# Antibody Fv design against a helix-turn-helix domain-containing protein

Target, a helix-turn-helix domain-containing protein from Actinomycetota (possibly one domain of it): MEDIGQRLKELRQSRKLSMRKVSEASGFSISFLSKLENGKSSITIKNLIKLLNFYGVTLADIFSGEVVRKIAFPKEERKKVDSPESVTLELLVDESDVEMEPLLGTFKAHARYMDPIEHGGEEFAMVLKGEFRFELGDTAHHLREGDCVYFQGQQSHSWENLSGEEGSLLMVITPPSV

Starting Fv: VH: QVQLVQSGAEVKKPGSSVKVSCKASGGTIRKGPVSWVRQAPGQGLEWMGWIHPYNSYTNYAQKFQGRVIITADESSNTAYMELNSLKSEDTAVYYCAKRQRFIEDSDGEPVKERGAIWGQGTMVTVSS VL: DIVLTQTPLSLPVSLGDQASISCRSSQSLSDWDWYNYLHWYLQKPGQSPKLLIYKTSNRASGVPDRFSGSGSGTDFTLKISRVEAEDLGVYFCSQLDQNGRWTFGAGTKLELK

Computed backbone of the complex, before any changes:
């Protein structure tokens, strides 16, 4: 298990986590984590998997020799993509070199949004809260919570929150625009 | 941040063709479309068309339909604009440009600047 | 297609003057669609255009507060409260429609008298 301690240290630091926080969340003592990260203690495979699950990475990731990729994306760290004032678009996956761009769209009451036609790929969307009118070309669809759409991004399309309350959509596009 | 570097200046005869390259560095060309815009000496900016490198879908300005071919090569991270049947009126600086999506972090601080990223321009002179 | 008409095409000034540039759109520009906003670019000699004002009235990063934009519908204005030497160049209004078509005004050359 060459360099496993160093890789675990890099992973913790990249997540901006203290050893105290990891200790509290994982159940391992601060002393054990410190020794492990500095190569002064071994870890069983079972306990390594338990610790990696807390960080949201796989055994394959840690042993591949590649830079460790972020897998878990805390709500508090979300970046915002440019949008009309009445709509907030949050980037759910803040990682380069991915093919999917998941977005959470939060719409004020009756807010409208025209999606960029030039993103060029596929789009999937699901209503998380509220009711929406989805227009694609010359057709319109009334969508309720849990309803989904799938379409190619070259078609003109738009969204309208039909509710007098805040609504939300999960949208996943390919390729990423950010 | 993505940077766009274009091929060098060219002098062409009427009736010939020109192909200008636009190479991206510091990021991939495949995220979002590449537009081509030209500017004749002392004149304004004129959009010619765009390509999305992901699926090679193109959209051309009506004025250039039938004369312009915009392509992209993901393996070389490069877009191209070819203009055929050149006339003296085609003498201009040709720019490639990429619009970037504006992003703020969770504290509201800009992650990327607003506005398009422009290549440095390629002068194409058409003279007999 | 949308046509953007700028006036004046040439604007001679002295340093410290106020300057005002108009852009008129052949069609009303909608606020609900982030693509259909009116933007302003400045192109200095020998350089590519640079974003100055986005979404009618918002200054791009690093743009001094002497620049302001206003307007709605079909009529838009860029103002410079006190012209400085670094402000000289050609100003373009611009919009990008939902199909990625990029429209520019003919430009206004801001130059010394």
């Amino acid at each position: 298990m060459e360099d496993i301690g160093q890789r675990l240290k890099e992973l913790r630091q990249s997540r901006k986590l203290s050893m105290r926080k990891v200790s509290e969340a994982s159940g391992f003592s601060i002393s054990f984590l410190s020794k492990l990260e500095n190569g002064k203690s071994s870890i069983t495979i079972k306990n390594l998997i338990k610790l990696l699950n807390f960080y949201g990475v796989t055994l394959a990731d840690i042993f591949s020799g590649e830079v460790v990729r972020k897998i878990a994306f805390p709500k508090e760290e979300r970046k915002k993509v440019d949008s009309p004032e009445s709509v907030t678009l949050e980037l759910l996956v803040d990682e380069s070199d991915v093919e999917m761009e998941p977005l959470l769209g939060t719409f004020k009451a009756h807010a409208r949004y025209m999606d960029p036609i030039e993103h060029g790929g596929e789009e999937f969307a699901m209503v998380l809260k509220g009711e929406f009118r989805f227009e694609l070309g010359d057709t319109a669809h009334h969508l309720r919570e849990g309803d989904c759409v799938y379409f190619q991004g070259q078609q003109s399309h738009s969204w309208e929150n039909l509710s007098g309350e805040e609504g939300s959509l999960l949208m996943v596009i390919t390729p990423p625009s950010v | 941040q993505v940077q766009l570097v274009q091929s060098g200046a060219e002098v062409k005869k009427p009736g010939s063709s020109v192909k200008v390259s636009c190479k991206a560095s510091g990021g991939t060309i495949r995220k979002g479309p590449v537009s081509w815009v030209r500017q004749a000496p002392g004149q304004g900016l004129e959009w010619m068309g765009w390509i999305h490198p992901y699926n090679s879908y193109t959209n051309y300005a009506q004025k250039f339909q039938g004369r312009v071919i915009i392509t992209a090569d993901e393996s070389s991270n490069t877009a191209y604009m070819e203009l055929n049947s050149l006339k003296s009126e085609d003498t201009a600086v040709y720019y490639c440009a990429k619009r970037q999506r504006f992003i703020e972090d969770s504290d509201g601080e800009p992650v990327k600047e607003r506005g398009a990223i422009w290549g440095q321009g390629t002068m194409v002179t058409v003279s007999s | 297609d949308i046509v953007l008409t700028q006036t004046p095409l040439s604007l001679p000034v002295s340093l410290g003057d106020q300057a005002s540039i108009s852009c008129r759109s052949s069609q009303s520009l909608s606020d609900w669609d982030w693509y259909n906003y009116l933007h302003w670019y400045l192109q200095k000699p020998g350089q590519s255009p640079k974003l100055l004002i986005y979404k009618t009235s918002n200054r791009a990063s690093g743009v001094p507060d002497r620049f302001s934009g206003s307007g709605s519908g079909t009529d838009f204005t860029l103002k410079i409260s006190r012209v400085e030497a670094e402000d000289l160049g050609v100003y373009f209004c611009s919009q990008l429609d939902q199909n990625g078509r990029w429209t520019f005004g003919a430009g206004t050359k801001l130059e010394l008298k």

Residues marked VH or VL belong to the binder, and unmarked residues to the target. Numbering is sequential along each chain. All structures and binding outcomes here come from computation rather than experiment.

The starting Fv covers the target's K80–P84 stretch, its R112–G121 segment and its C-terminal tail, P175–V178. CDR-H3 forms backbone hydrogen bonds with K80 and D82, while CDR-H2 lies over H119–G121 and CDR-L1 over R112–P116. Basic binder side chains pair with the acidic D82, E99 and E118. This Fv is the first working design, meaning the best so far, from which each candidate is made and against which it is judged.

## 1. VH K31Y/H52M/R101G

VH K31Y/H52M/R101G is predicted to weaken binding severely. In the working design, VH K31 holds P176 and V178, VH H52 rests against H119 and G120, and VH R101 contacts V81, S177 and V178. The candidate cannot be placed reliably on the target, so its contacts are unknown. Glycine removes a long side chain and may loosen CDR-H3, but any of the substitutions could be responsible.

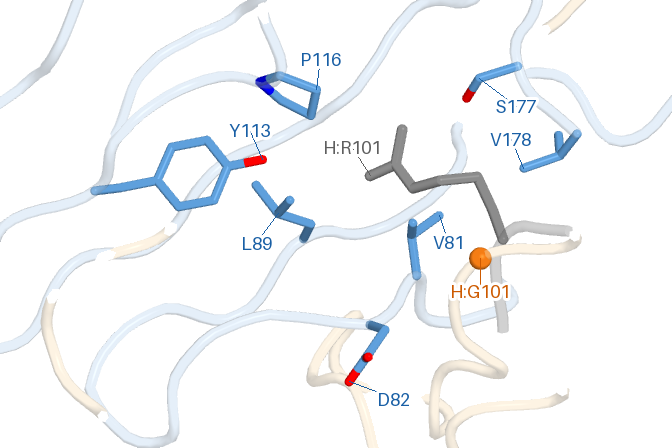
VH R101G laid onto the earlier pose near V81, S177 and V178, with the old side chain gray, the new residue orange and target residues blue. Each close-up shows one of several predicted models, with close polar atoms joined by dashes; only those that persist from model to model count as bonds in the text.

## 2. VH K31H and VL D33L

The VH K31H plus VL D33L variant is predicted to bind more avidly than the working design. In CDR-H1, histidine keeps the lysine's contact with P176 and its hydrogen bond to the V178 backbone. In CDR-L1, leucine settles against M114, which the aspartate only grazed, and a nonpolar side chain plausibly suits that methionine better. VL Q98 and VL N99 also engage I117. The contributions cannot be separated, and both substitutions are carried forward.

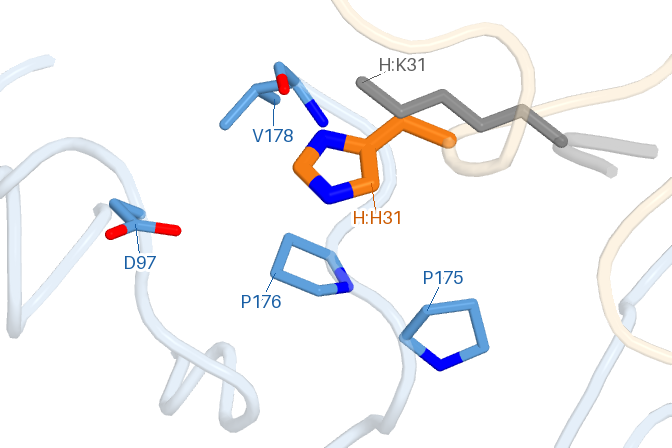
VH K31H beside P175, P176 and V178.

## 3. VH I103R/E109R

When VH I103R/E109R is introduced into CDR-H3, predicted binding declines steeply. VH I103 lay against K16, V81 and V178, and VH E109 formed a salt bridge with R20. The pose now shifts: VH R103 reaches L91 and E95, while VH R109 merely skims K80–S83. Adding positive charge near K16 and R20 probably disfavors the original fit. The candidate is dropped.

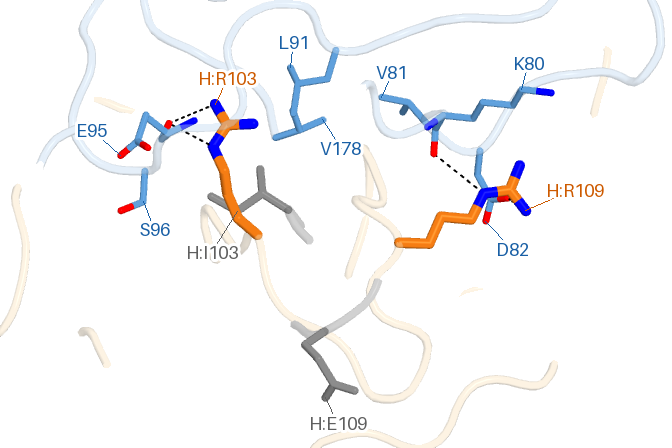
VH I103R/E109R with the old binder laid onto the new pose, near K80–D82, L91 and E95.

## 4. VH V111L

The VH V111L variant is expected to bind about as well as the working design. This CDR-H3 position keeps its contact with K79 and trades K16 for S18. The VH R99 salt bridge to E118 disappears while other contacts form, with little net effect. Either aliphatic side chain appears to fit, and valine stays.

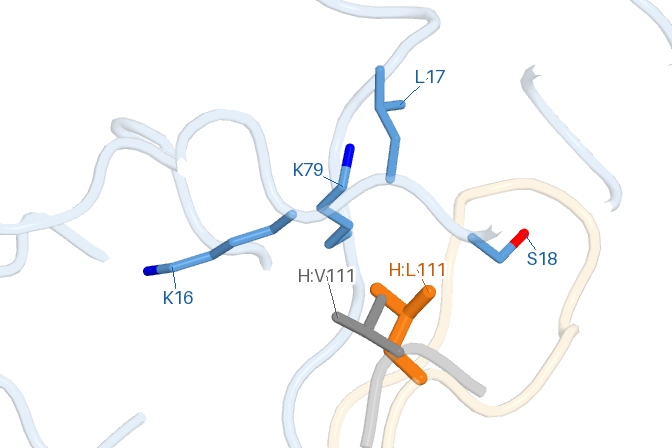
VH V111L among K16, L17, S18 and K79.

## 5. VH S106T and VL D31Y/G100K

Modelled binding after VH S106T and VL D31Y/G100K is much weaker. Threonine keeps the serine's contact with E77, and VL Y31 finds no stable partner where the aspartate brushed P84. In CDR-L3, VL K100 turns a marginal contact with E118 into a salt bridge, yet CDR-H3 loses contacts with K16, S18 and D82. These changes do not clearly explain so large a drop, but a new salt bridge evidently guarantees nothing. None of the substitutions is kept.

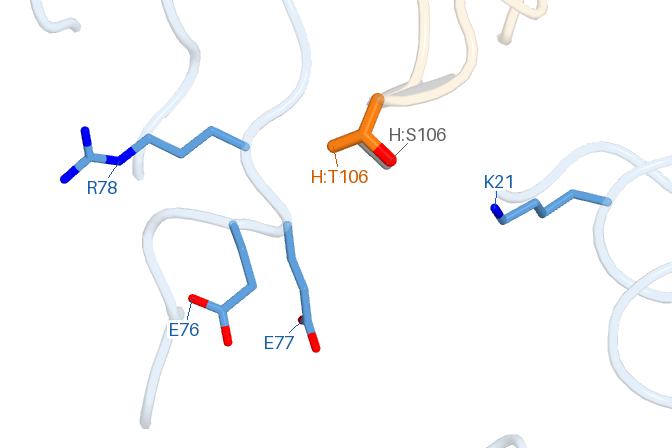
VH S106T near K21, E76 and E77.

## 6. VH N55D/S106I

As far as predicted binding goes, VH N55D/S106I is detrimental. In CDR-H2, VH N55 hydrogen-bonded to the G120 backbone, whereas aspartate hardly reaches it, perhaps because its side chain cannot donate a hydrogen bond. VH I106 moves from E77 to E76, and neighboring CDR-H3 residues lose their links to K16, S18 and K21. Either substitution may account for the decline, and the working design stands.

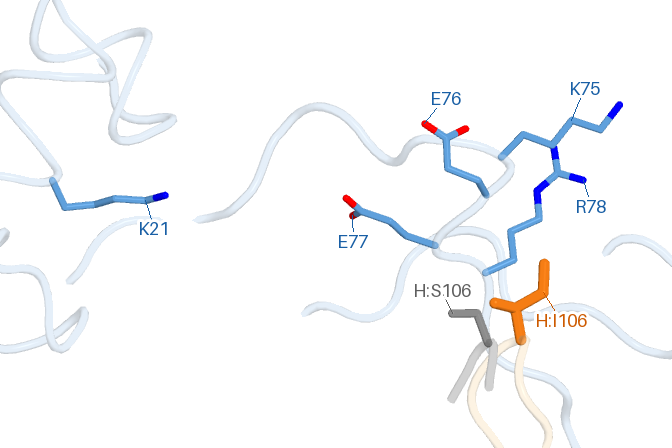
VH S106I near K21, E76 and E77.

## 7. VH T28K/P33A/E104Y

VH T28K/P33A/E104Y is expected to strengthen binding. In CDR-H1, threonine had no lasting partner, but VH K28 forms salt bridges with the acidic D97 and E99. VH A33 touches E118 as the proline did. In CDR-H3, VH Y104 preserves the backbone hydrogen bond with K80 and adds contact with D82, replacing a glutamate that may have repelled it. Better charge matching is a plausible cause, though no substitution is tested alone. All are carried forward.

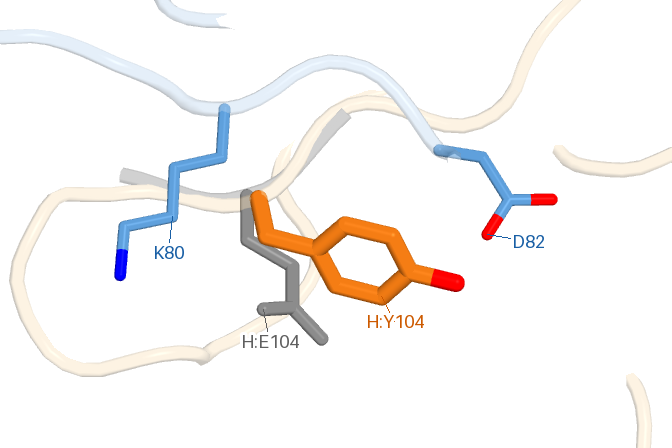
VH E104Y beside K80 and D82.

## 8. VH R101G and VL K55N/Q98V

The VH R101G plus VL K55N/Q98V variant is predicted to bind far less avidly than the working design. It gives up the side chains behind the VH R101 salt bridge to D115, the VL K55 salt bridge to D82 and the VL Q98 contact with M114. No dependable model of the complex emerges, and the candidate is discarded. As in candidate 1, VH R101G accompanies the loss of a defined pose, which suggests that the arginine matters without proving it.

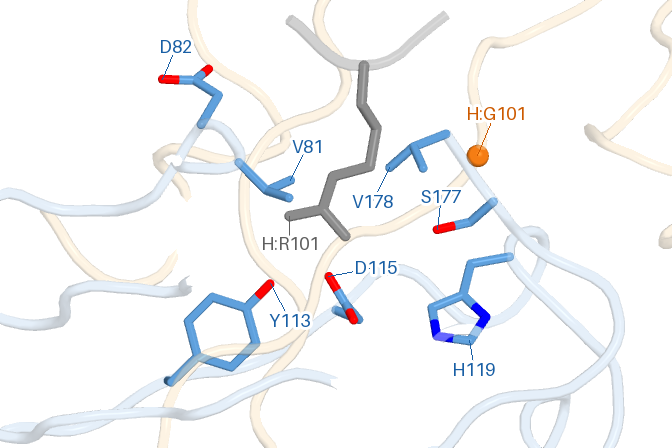
VH R101G laid onto the earlier pose near V81, D115 and V178.

## 9. VH Y104R/D105E/S106F

With VH Y104R/D105E/S106F in CDR-H3, computed binding declines. VH R104 retains the backbone bond to K80 but loses the tyrosine's contact with D82, despite its complementary charge. VH E105 remains peripheral, like the aspartate before it. VH F106 lacks the hydroxyl that bonded to K21 and only brushes R78. The lost contacts may explain the result, and the earlier residues stay.

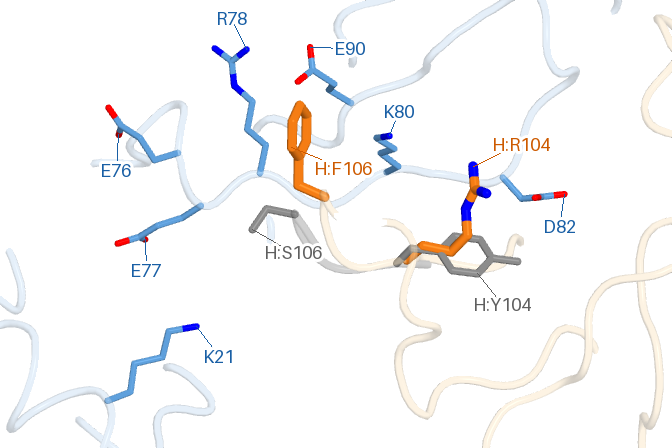
VH Y104R/S106F near K21, R78, K80 and D82.

## 10. VH Y54R and VL D31F

The VH Y54R plus VL D31F variant is expected to bind less tightly than the working design. In CDR-H2, the tyrosine lay against G121, E122 and P175 and hydrogen-bonded to E122. Arginine forms a salt bridge with E122 and still meets P175, but leaves G121. VL F31 is as marginal at P84 as the aspartate. A flat ring may suit this glycine and proline surface better, although the substitutions are not separated. Neither is kept.

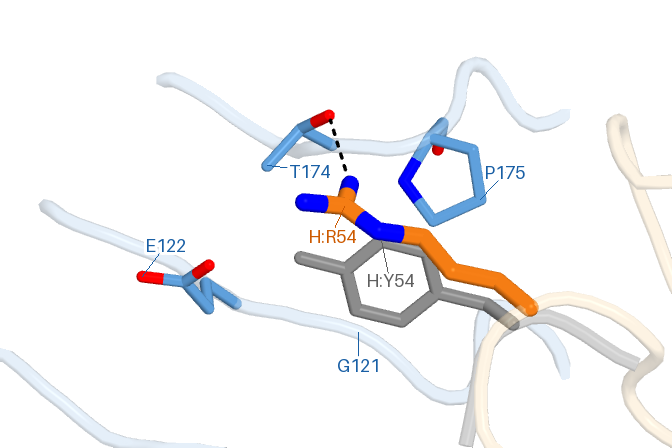
VH Y54R beside G121, E122 and P175.

## 11. VH G32L/Y57D

Predicted binding after VH G32L/Y57D is weaker. VH G32 sat at the edge of P176, and leucine gains no stable contact. In CDR-H2, the shorter VH D57 largely gives up the tyrosine's contact with Q154. The VH Y54 bond to E122 and the VH R99 salt bridge to E118 also disappear. Lost aromatic contact or crowding in CDR-H1 could be the cause, and the candidate is set aside.

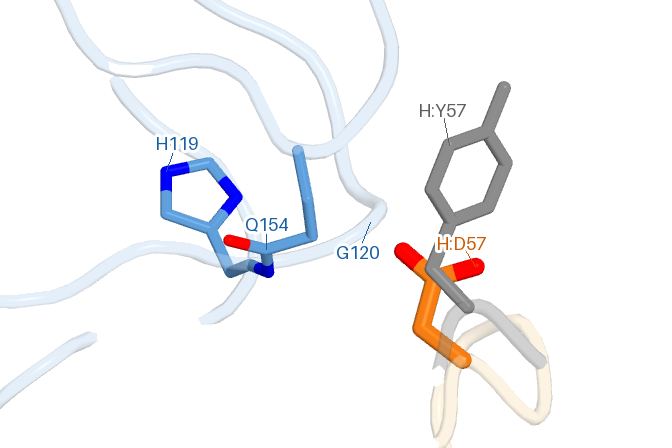
VH Y57D near H119, G120 and Q154.

## 12. VH H52L

For modelled binding, VH H52L is beneficial. The histidine touched H119, G120 and P175 and hydrogen-bonded to the H119 backbone, whereas leucine contacts only G120. Nearby, VH Y54 exchanges its bond to E122 for bonds to Q152 and the G121 backbone. The gain belongs to this one substitution, and may come from letting the neighboring tyrosine settle differently. VH L52 enters the working design.

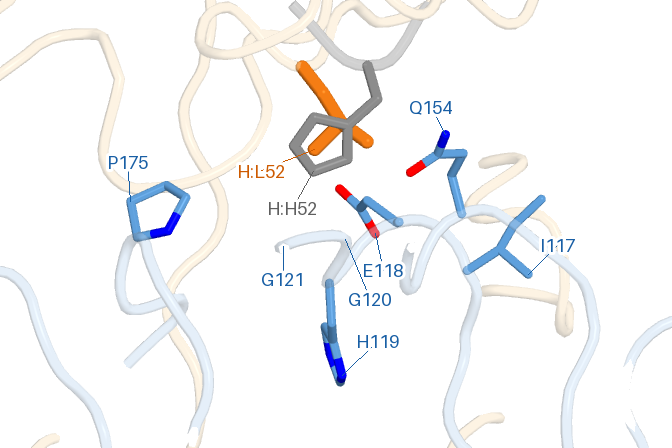
VH H52L beside H119, G120 and G121.

## 13. VL S61T

VL S61T is predicted to leave binding essentially as it is. The CDR-L2 serine only skims M19, S34 and N38, and threonine makes no consistent contact. Some VH contacts lapse, including those with E10 and S18, without evident cost. The position seems peripheral, and serine stays.

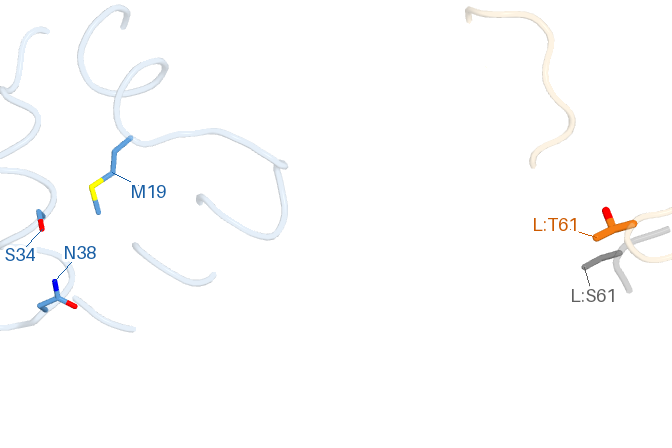
VL S61T near M19, S34 and N38.

## 14. VH N59L

The VH N59L variant is computed to bind about as avidly as the working design. The CDR-H2 asparagine lies at the fringe of I117. Leucine could in principle suit that nonpolar neighbor, but it forms no lasting contact. Asparagine is retained.

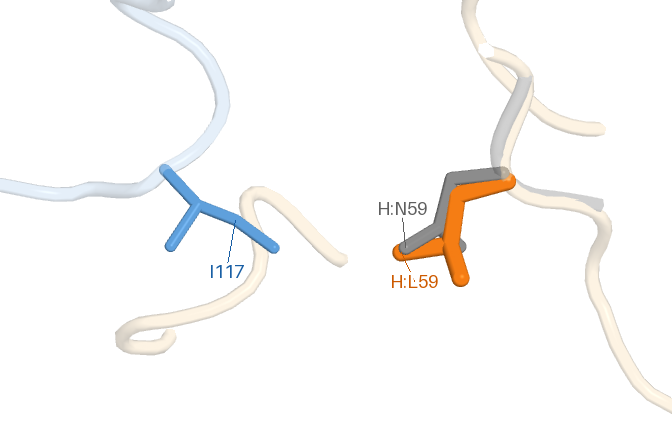
VH N59L near I117.

## What the target wants from a binder

The best design overall is candidate 12, which carries VH T28K/K31H/P33A/H52L/E104Y and VL D33L. Its interface is modelled with confidence, and its predicted binding is far stronger than that of the starting Fv.

Its sequence: VH: QVQLVQSGAEVKKPGSSVKVSCKASGGKIRHGAVSWVRQAPGQGLEWMGWILPYNSYTNYAQKFQGRVIITADESSNTAYMELNSLKSEDTAVYYCAKRQRFIYDSDGEPVKERGAIWGQGTMVTVSS VL: DIVLTQTPLSLPVSLGDQASISCRSSQSLSDWLWYNYLHWYLQKPGQSPKLLIYKTSNRASGVPDRFSGSGSGTDFTLKISRVEAEDLGVYFCSQLDQNGRWTFGAGTKLELK

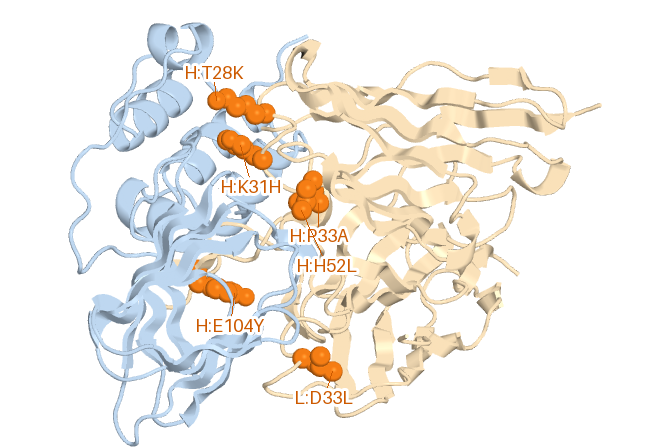
The final complex, with the target pale blue, the binder pale orange and side chains that differ from the start as orange spheres.

The predictions favor a CDR-H3 whose backbone pairs with K80 and D82 through VH F102 and VH Y104. Beside them, VH R101 bridges to D115 and reaches the tail, while the nonpolar VH I103 meets V178. They also favor matched charges: VH K28 and VH R30 at E99, VH R99 at E118, VL K55 at D82, and the acidic VH D107 and VH E109 at K21 and R20.

Elsewhere, the preferred side chains are mostly aromatic or nonpolar. VH H31 meets P176, VH L52 covers G120, VH Y54 lies over G121 and P175, and VH Y57 rests against Q154. VL W32, VL W34 and VL Y35 line R112–P116. Only VH L52 has a predicted benefit in isolation, so support for the others rests on contacts and combined substitutions.

The predictions argue against glycine at VH 101, arginines at VH 103 and VH 109, and replacing the CDR-H2 tyrosines with charged residues. Every candidate that replaces VH S106 or VL D31 also fares worse, though always alongside other changes. The substitutions tried at VH 59, VH 111 and VL 61 offer no predicted gain, and an added salt bridge is a poor guide when surrounding contacts are lost.